# Fitting a nanobody to a YbgC/FadM thioesterase

A lone histidine sits on a strand just beyond two glutamates, beside helices that offer leucines and a mix of polar and charged side chains. This surface belongs to a YbgC/FadM family acyl-CoA thioesterase from Alphaproteobacteria, and the binder is a nanobody of 112 residues. All structures and binding effects described here are computed, and none has been tested by experiment.

Target sequence: MEADAEAGQRGREEHAFPVRIYYEDTDAGGIVYHAAYLRFAERARTELLRQLGYSNRCIAFAVVDCTVRYRRPARLDDALEVRTRPVEVGGATLSLAQSIWRAGELLVTLRIRIASLGDNGRPRRLPARLRHDFAQLQGEMGEG

Starting nanobody: EVQLVESGGGLVQAGGSLRLSCVASGITLGNFNWAWYRQPPGNERDWVATILGSIKRFADSVKGRFTVSRDNAKNTLYLQMNSLEPEDTATYYCWDGSNKIWGQGTLVTVSS

In silico complex, binder last:
């Protein structure tokens, strides 16, 4: 019986996207506007999809619903990390858990459901490859 | 200090092959957010390939000719480039998106 030194951390690996806070993200007091976190989360999702080979040219997404919990504010000049993992892969929708961190400190959590859109702007089934990819990531990232 | 060091570039004839390596130091190579990019002379840096968990994806221009792999014991990411064409000439970079770290690059020149 041998302990795996990395077994306890395997389920914590998620896609990571760095964000630096600039003045445009903040109010007059240097606190990040609540809506800015939604933009950071969107950038992270866009980059994840691009790195999987899915461009906006081929697939369009719309947010169906989003729950955001603001725990602590980010401030001007903060370096943040947006982490993303899939939590449910449906036929036409993908549900993601996202979290925004300043180093080891959790600032914001998001639960987001997005839908694949067809050419007419109506929901379409996710491409089979995309559904497979996200189901595979969900299993490899673990604890959703 | 976190560093990414690419190697394996050089001059090769069209149709040939090269294997690039990217050795990470100062971090353990994770499963996510790793990619290869390239910058042709006088042009922007273009995405080439991604390893994300067990998923591997490639730009259309290299699909079927390039493969990626990793060796976690050696903390190393690889790009195997086959059937090279002159338009593959570029400086190749590995990218760690989590730390916003580029390697210094390795030049690949494909002659016709």
């Amino acid at each position: 019986m041998e302990a795996d030194a990395e077994a306890g951390q395997r389920g914590r690996e998620e896609h990571a996207f760095p964000v630096r806070i600039y003045y445009e993200d903040t109010d007059a007091g240097g606190i990040v506007y609540h809506a800015a976190y939604l933009r950071f989360a969107e950038r992270a999702r866009t980059e994840l999809l691009r790195q999987l080979g899915y461009s906006n040219r081929c697939i369009a997404f719309a947010v169906v619903d989003c729950t955001v919990r603001y725990r602590r504010p980010a401030r001007l000049d903060d370096a943040l990390e947006v982490r993303t993992r899939p939590v449910e892969v449906g036929g036409a929708t993908l549900s993601l858990a996202q979290s925004i961190w300043r180093a080891g400190e959790l600032l914001v959590t998001l639960r987001i459901r997005i839908a694949s859109l067809g050419d007419n702007g109506r929901p379409r089934r996710l491409p089979a490859r995309l559904r497979h990819d996200f189901a595979q990531l969900q299993g490899e990232m673990g604890e959703g | 200090e976190v560093q990414l060091v690419e190697s394996g570039g050089g001059l090769v004839q069209a149709g040939g092959s090269l294997r690039l390596s990217c050795v990470a130091s100062g971090i353990t190579l994770g499963n996510f957010n790793w990619a290869w990019y390239r910058q042709p002379p006088g042009n922007e840096r273009d995405w080439v390939a991604t390893i994300l968990g067990s998923i591997k994806r490639f730009a259309d221009s290299v699909k079927g000719r390039f493969t990626v792999s990793r060796d976690n014991a050696k903390n190393t990411l690889y790009l195997q480039m086959n059937s090279l064409e002159p338009e593959d000439t570029a400086t190749y970079y590995c990218w760690d998106g989590s730390n916003k770290i580029w390697g210094q690059g390795t030049l690949v020149t494909v002659s016709s």

Residues are numbered sequentially along each chain, without an antibody numbering scheme. Each round makes one or more swaps in the binder and compares the result with the parent sequence, the best design so far. The first parent has no reliably modeled position on the target.

## 1. Leu52 to Phe, Arg57 to Leu

These two CDR2 swaps are expected to reduce affinity. One enlarges a hydrophobic side chain, and the other trades a positive charge for a nonpolar group. Neither parent nor variant docks convincingly, so there are no contacts to explain the loss.

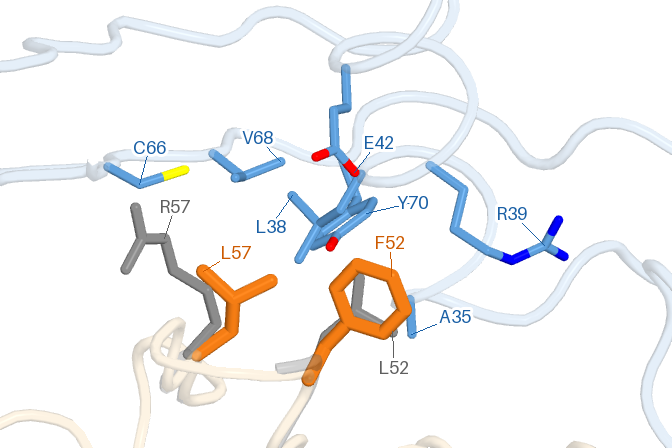
Binder Leu52 to Phe and Arg57 to Leu near target Leu38, Arg39 and Glu42, with the old binder overlaid on the new pose, old side chains gray, new ones orange and target residues blue. Dashes in these pictures mark polar contacts in a single prediction; only those that persist from model to model count as bonds in the text.

## 2. Thr50 to Ser, Leu52 to Lys

Changing Thr50 to Ser and Leu52 to Lys in CDR2 is disfavored by the calculation. Serine lacks threonine's methyl group, and lysine puts a charge at a formerly oily position. The binding mode remains unresolved, so neither swap can be singled out.

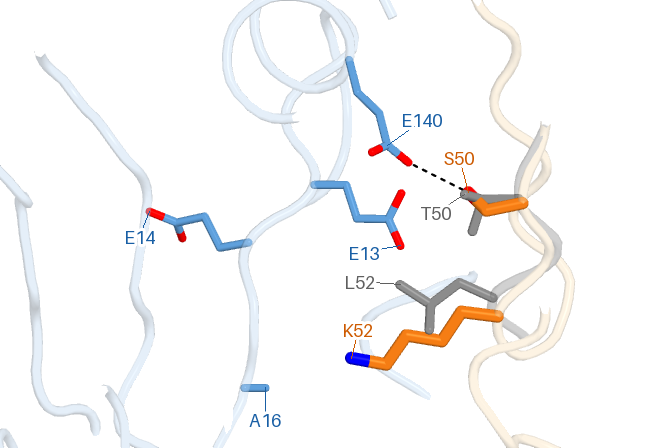
Binder Thr50 to Ser and Leu52 to Lys near target Glu13, Glu14 and Glu140, with the old binder overlaid on the new pose.

## 3. Ser54 to Arg

With arginine replacing Ser54 in CDR2, predicted affinity is about the same. A long, positive side chain could pair with an acidic residue, but the nanobody still finds no dependable position. The starting sequence remains the parent.

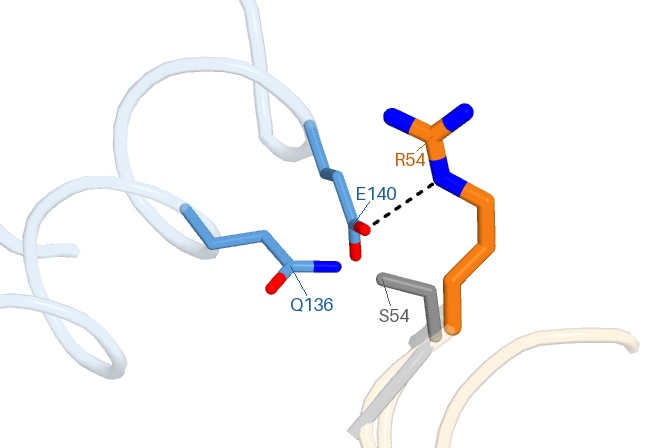
Binder Ser54 to Arg with target Gln136 and Glu140.

## 4. Ser54 to Lys, Gly97 to Glu, Ser98 to Asp

This combination is inferior by the score. It adds a positive charge to CDR2 and two neighboring negative charges to CDR3, all in place of small residues. Without a trustworthy complex, the cause stays open.

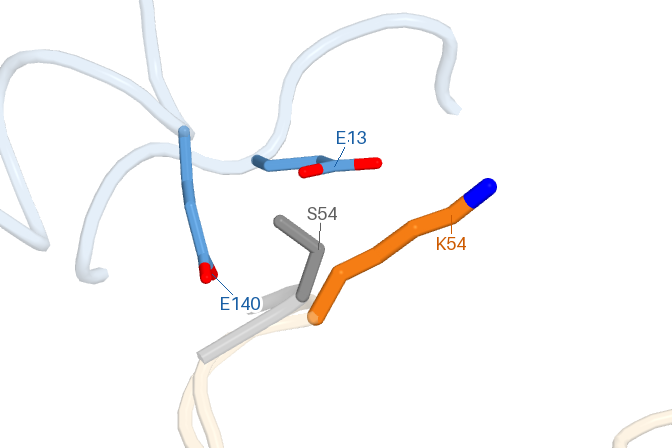
Binder Ser54 to Lys near target Glu13 and Glu140, with the old binder overlaid on the new pose.

## 5. Asn31 to Lys, Leu52 to Val

Lysine at CDR1 position 31, together with valine at CDR2 position 52, is predicted to boost binding. A well-defined complex now appears. Binder Val52 rests against target Leu52 and Leu137, a natural match between hydrophobic side chains, while binder Lys31 has no lasting partner. The swaps arrive together, so neither earns the credit alone, and both enter the parent sequence.

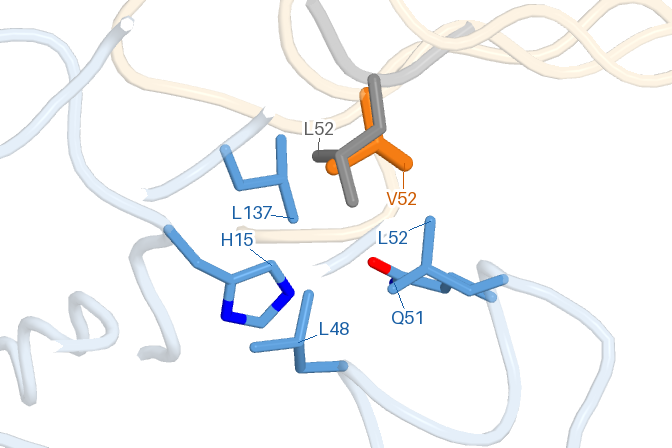
Binder Leu52 to Val with target His15, Leu48, Gln51, Leu52 and Leu137.

## 6. Ile55 to Val, Asn99 to Ser

Predicted affinity decreases when these CDR2 and CDR3 side chains are shortened. Binder Ile55 lies against target Leu52, Asp133 and Leu137, and valine keeps those neighbors while adding target Gln136. Binder Ser99 grazes target Pro18, where asparagine had no stable contact. Valine may fill the space less snugly, but the contacts show no clear reason for the decline.

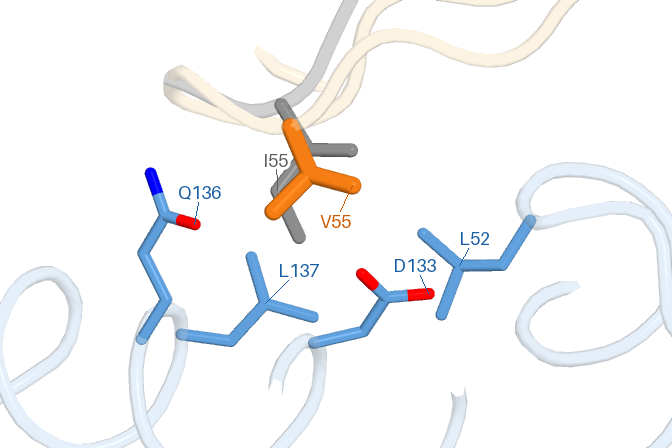
Binder Ile55 to Val with target Leu52, Asp133, Gln136 and Leu137.

## 7. Asn33 to His, Gly53 to Lys, Arg57 to Thr

These three swaps are expected to reduce affinity sharply, and the complex loses its definition. In the parent, binder Asn33 leans on target His15 and hydrogen-bonds to target Gln51. Binder Gly53 skims target Leu137 and Glu140, perhaps leaving little room for lysine. Binder Arg57 forms a salt bridge with target Asp133, despite resting against the like-charged target Arg129, and threonine cannot replace that ion pair. Any of the three could be responsible.

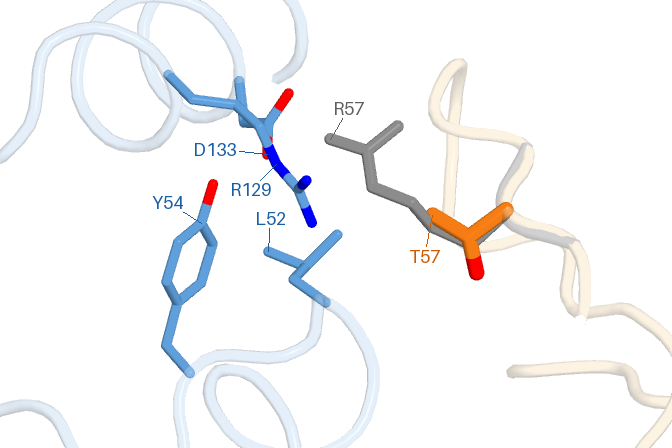
Binder Arg57 to Thr near target Leu52, Tyr54, Arg129 and Asp133, with the variant overlaid on the earlier pose.

## 8. Gly30 to Asn, Gly53 to Lys, Ser54 to Thr

The calculation strongly disfavors this set, which leaves the nanobody without a reliable placement. The parent's Gly30 only brushes target Glu13, whereas its Ser54 hydrogen-bonds to target Gln136 and Glu140, engaging the latter through its backbone too. Threonine retains a hydroxyl but adds a branch. Lys53 recurs from round 7, which makes crowding in CDR2 a plausible, unproven cause.

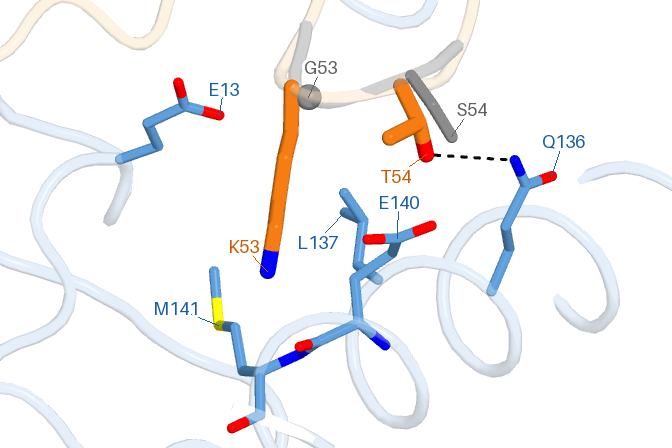
Binder Ser54 to Thr and Gly53 to Lys with target Gln136, Leu137, Glu140 and Met141.

## 9. Lys31 to Arg, Ser98 to Gly

This pair leaves predicted affinity essentially unchanged. Binder Arg31 reaches target Glu13 and forms a salt bridge that the parent's lysine lacks. In CDR3, serine lightly touches target Ala16 and Pro18, while glycine retains only Ala16. The hydrogen bond from binder Asn33 to target Gln51 also disappears. Gains and losses may cancel, and the parent stays.

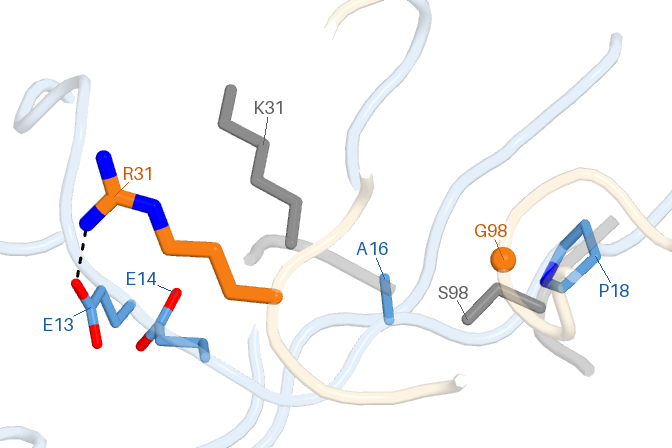
Binder Lys31 to Arg and Ser98 to Gly with target Glu13, Glu14, Ala16 and Pro18.

## 10. Gly30 to Arg, Asn33 to Thr, Gly53 to Asp

Together these swaps are predicted to diminish binding greatly. No dependable complex remains. Threonine is shorter than binder Asn33 and may miss target Gln51, while aspartate at 53 brings an acid toward target Glu140. Both are reasonable suspects, though the bulky binder Arg30 cannot be excluded.

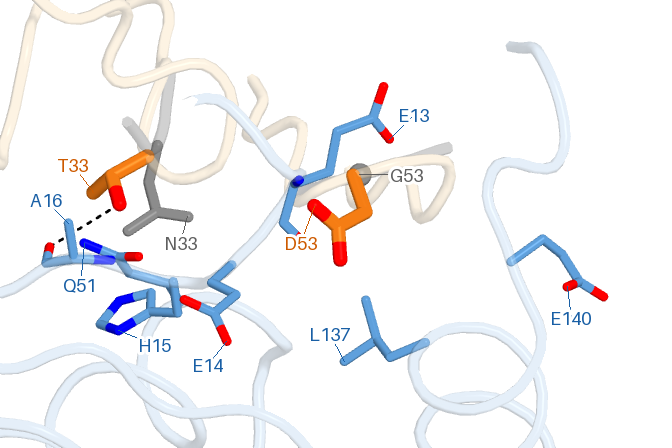
Binder Asn33 to Thr and Gly53 to Asp with target His15, Gln51, Leu137 and Glu140.

## 11. Gly30 to Glu, Phe32 to Leu, Asn33 to Asp

Predicted affinity decreases steeply with these three CDR1 swaps, and the docking becomes uncertain. The loop gains two acids near target Glu13 and Glu14, so repulsion is plausible. Aspartate also lacks the hydrogen-bond donor of asparagine. Binder Phe32 has no persistent target contact in this parent, which leaves the effect of removing its ring unclear.

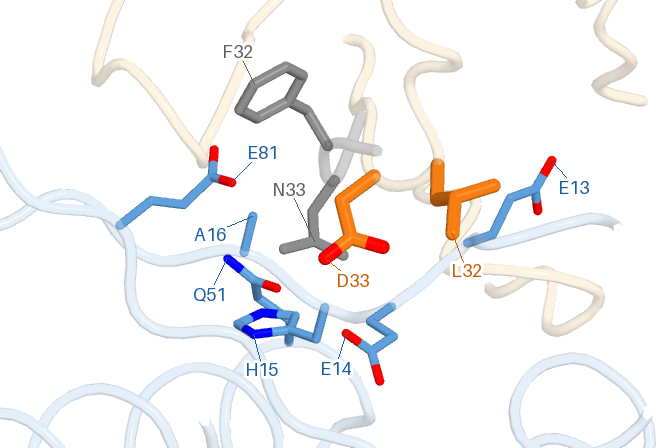
Binder Asn33 to Asp and Phe32 to Leu near target Glu13, Glu14, His15 and Gln51, with the variant overlaid on the earlier pose.

## 12. Gly30 to Lys, Ile55 to Val, Arg57 to Gln

This variant is far inferior by the score and has no settled binding mode. Neutral glutamine cannot reproduce the salt bridge from binder Arg57 to target Asp133. The complex survives with Val55 in round 6, so suspicion falls more on the missing arginine or the added Lys30.

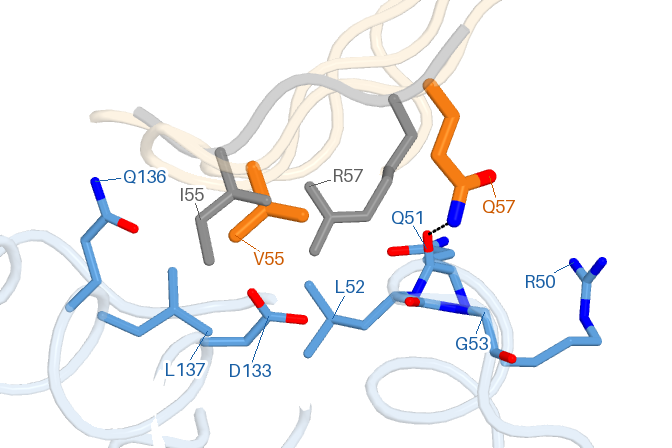
Binder Arg57 to Gln and Ile55 to Val with target Leu52, Asp133, Gln136 and Leu137.

## 13. Phe32 to Leu, Thr50 to Tyr, Ser54 to Arg

A large drop in affinity is expected from this trio, and again the modeled fit is unreliable. Binder Thr50 just reaches target Gln51, where a tyrosine ring may be too large. Arginine removes the hydroxyl that binder Ser54 offers to target Gln136 and Glu140. That swap is neutral in round 3, but that parent has no defined interface to disturb.

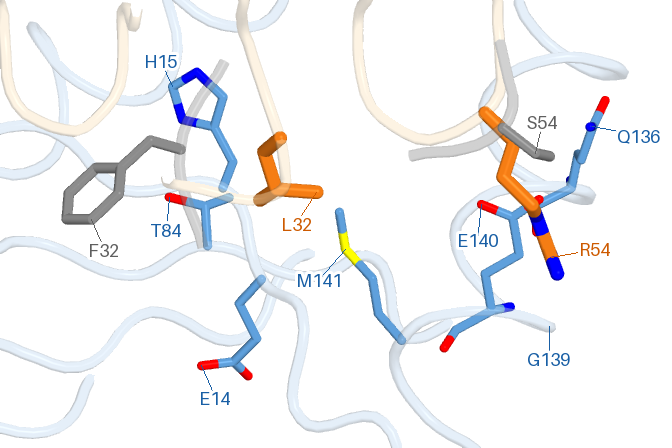
Binder Phe32 to Leu and Ser54 to Arg near target Glu14, His15, Gln136 and Glu140, with the variant overlaid on the earlier pose.

## 14. Asn33 to Asp, Lys100 to Leu

These CDR1 and CDR3 swaps are heavily disfavored by the calculation. The nanobody loses its defined placement, although binder Lys100 has no regular target partner in the parent. Binder Asn33 does engage target His15 and Gln51, and histidine, threonine and aspartate there all accompany large predicted losses. Its neutral amide probably matters, though it is never changed alone.

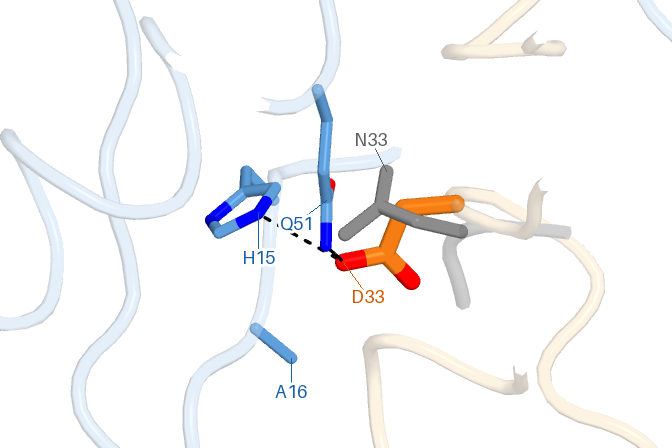
Binder Asn33 to Asp with target His15, Ala16 and Gln51.

## 15. Gly30 to Ser, Val52 to Leu, Ser98 to Ala

The score barely distinguishes this combination from the parent sequence. Binder Ser30 lies against target Arg12, and Ala98 keeps serine's light contacts with target Ala16 and Pro18. The restored binder Leu52 still meets target Leu52 but trades target Leu137 for Gln51, while binder Ile55 gains contact with target Gln136. Position 52 therefore seems to accept either aliphatic residue. None of these swaps is retained.

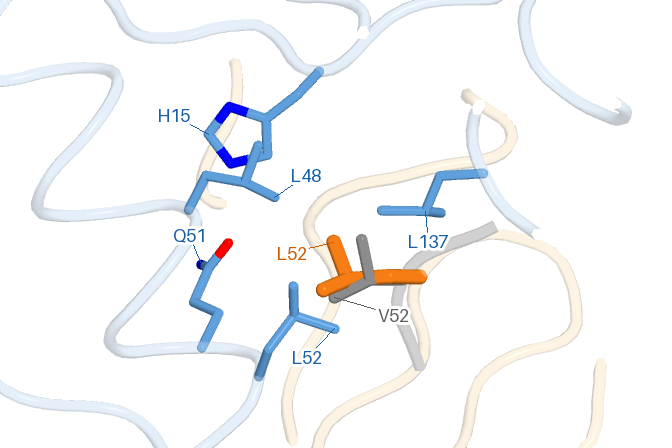
Binder Val52 to Leu with target His15, Leu48, Gln51, Leu52 and Leu137.

## 16. Asn99 to Arg

Replacing Asn99 with arginine in CDR3 is expected to have little effect on affinity. The longer side chain grazes target Glu81 without forming a salt bridge, and binder Ser98 sits more firmly on target Ala16. Mere proximity to an opposite charge apparently offers little, and the parent is unchanged.

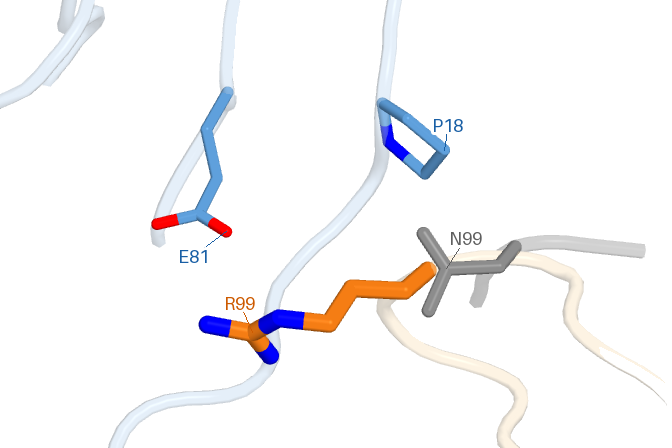
Binder Asn99 to Arg with target Pro18 and Glu81.

## 17. Gly30 to Asn, Ser98 to Ala, Asn99 to Arg

This set is expected to enhance affinity substantially. Where glycine only brushed target Glu13, binder Asn30 hydrogen-bonds to the backbone of target Glu14. Binder Ala98 lightly touches target Ala16, Pro18 and Glu81, and binder Arg99 skims that same proline. The bond between binder Asn33 and target Gln51 is lost.

Ala98 and Arg99 each appear earlier in neutral variants, so the new backbone bond is an attractive explanation, but the swaps may depend on one another. The result also suggests that the CDR2 swaps, rather than Asn30, account for round 8. All three swaps join the parent sequence.

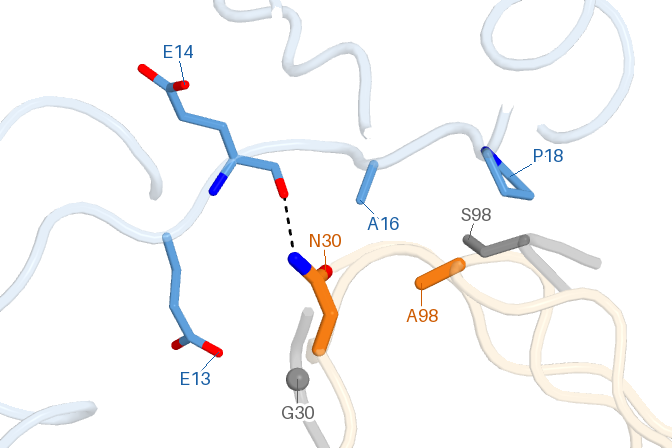
Binder Ser98 to Ala and Gly30 to Asn with target Glu13, Glu14, Ala16 and Pro18.

## 18. Trp34 to Thr

Predicted affinity increases when Trp34 in CDR1 becomes threonine. Neither side chain makes a sustained target contact, but the neighbors gain some. Binder Thr28 settles against target Arg12, binder Asn30 hydrogen-bonds to the backbone of target Gly11, and binder Asn33 rests on target His15. Removing the bulky ring may let the loop lie closer to the target, an indirect effect. The swap is kept.

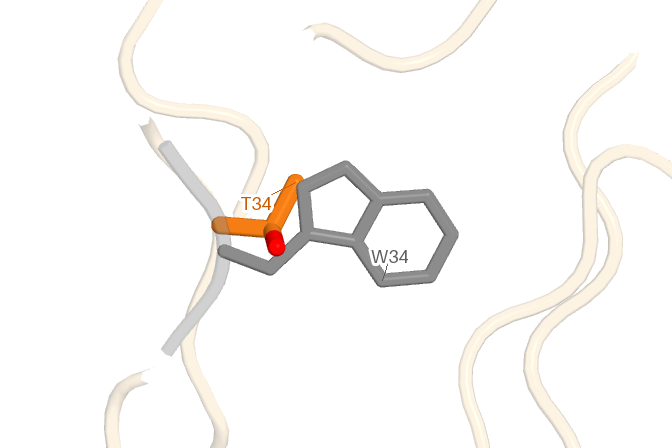
Binder Trp34 to Thr, with no target residue near enough to be drawn.

## The resulting nanobody

The best design overall comes from round 18 and carries Asn30, Lys31, Thr34, Val52, Ala98 and Arg99 as its changes from the start. It is far superior to the starting sequence by the score, and its interface is modeled with confidence.

Final sequence: EVQLVESGGGLVQAGGSLRLSCVASGITLNKFNTAWYRQPPGNERDWVATIVGSIKRFADSVKGRFTVSRDNAKNTLYLQMNSLEPEDTATYYCWDGARKIWGQGTLVTVSS

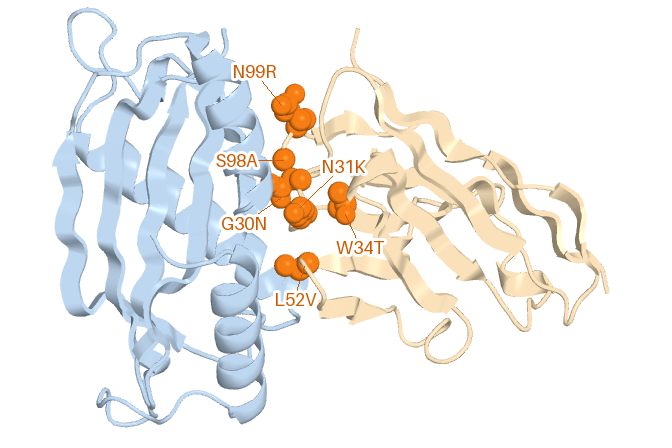
The whole final complex, with the target pale blue, the binder pale orange and side chains that differ from the start as orange spheres.

## What this target wants from a binder

In CDR1, the predictions favor neutral amides at 30 and 33, a positive charge at 31 and a small residue at 34. In the final model, binder Asn30 bonds to the backbone of target Gly11 and Glu14. Binder Asn33 rests on target His15 and bonds to target Gln51 and the backbone of target Ala16. Binder Lys31 now forms a salt bridge with target Glu13, despite the nearby target Arg12. Binder Phe32 now packs broadly against target Glu13, Glu14, His15, Leu137, Glu140 and Met141, a role suited to a large ring.

In CDR2, they favor aliphatic side chains at 52 and 55 against target Leu52 and Leu137, with glycine retained at 53. Binder Ser54 supplies hydrogen bonds to target Glu140, and binder Arg57 pairs with target Asp133. CDR3 makes more modest contacts, with binder Ala98 on target Ala16 and binder Lys100 on target Pro18.

The predictions argue against acids in CDR1, charged residues at 53, and replacing Phe32, Asn33, Ser54 or Arg57. Because these warnings come from combined swaps, they apply more firmly to the combinations than to any single residue.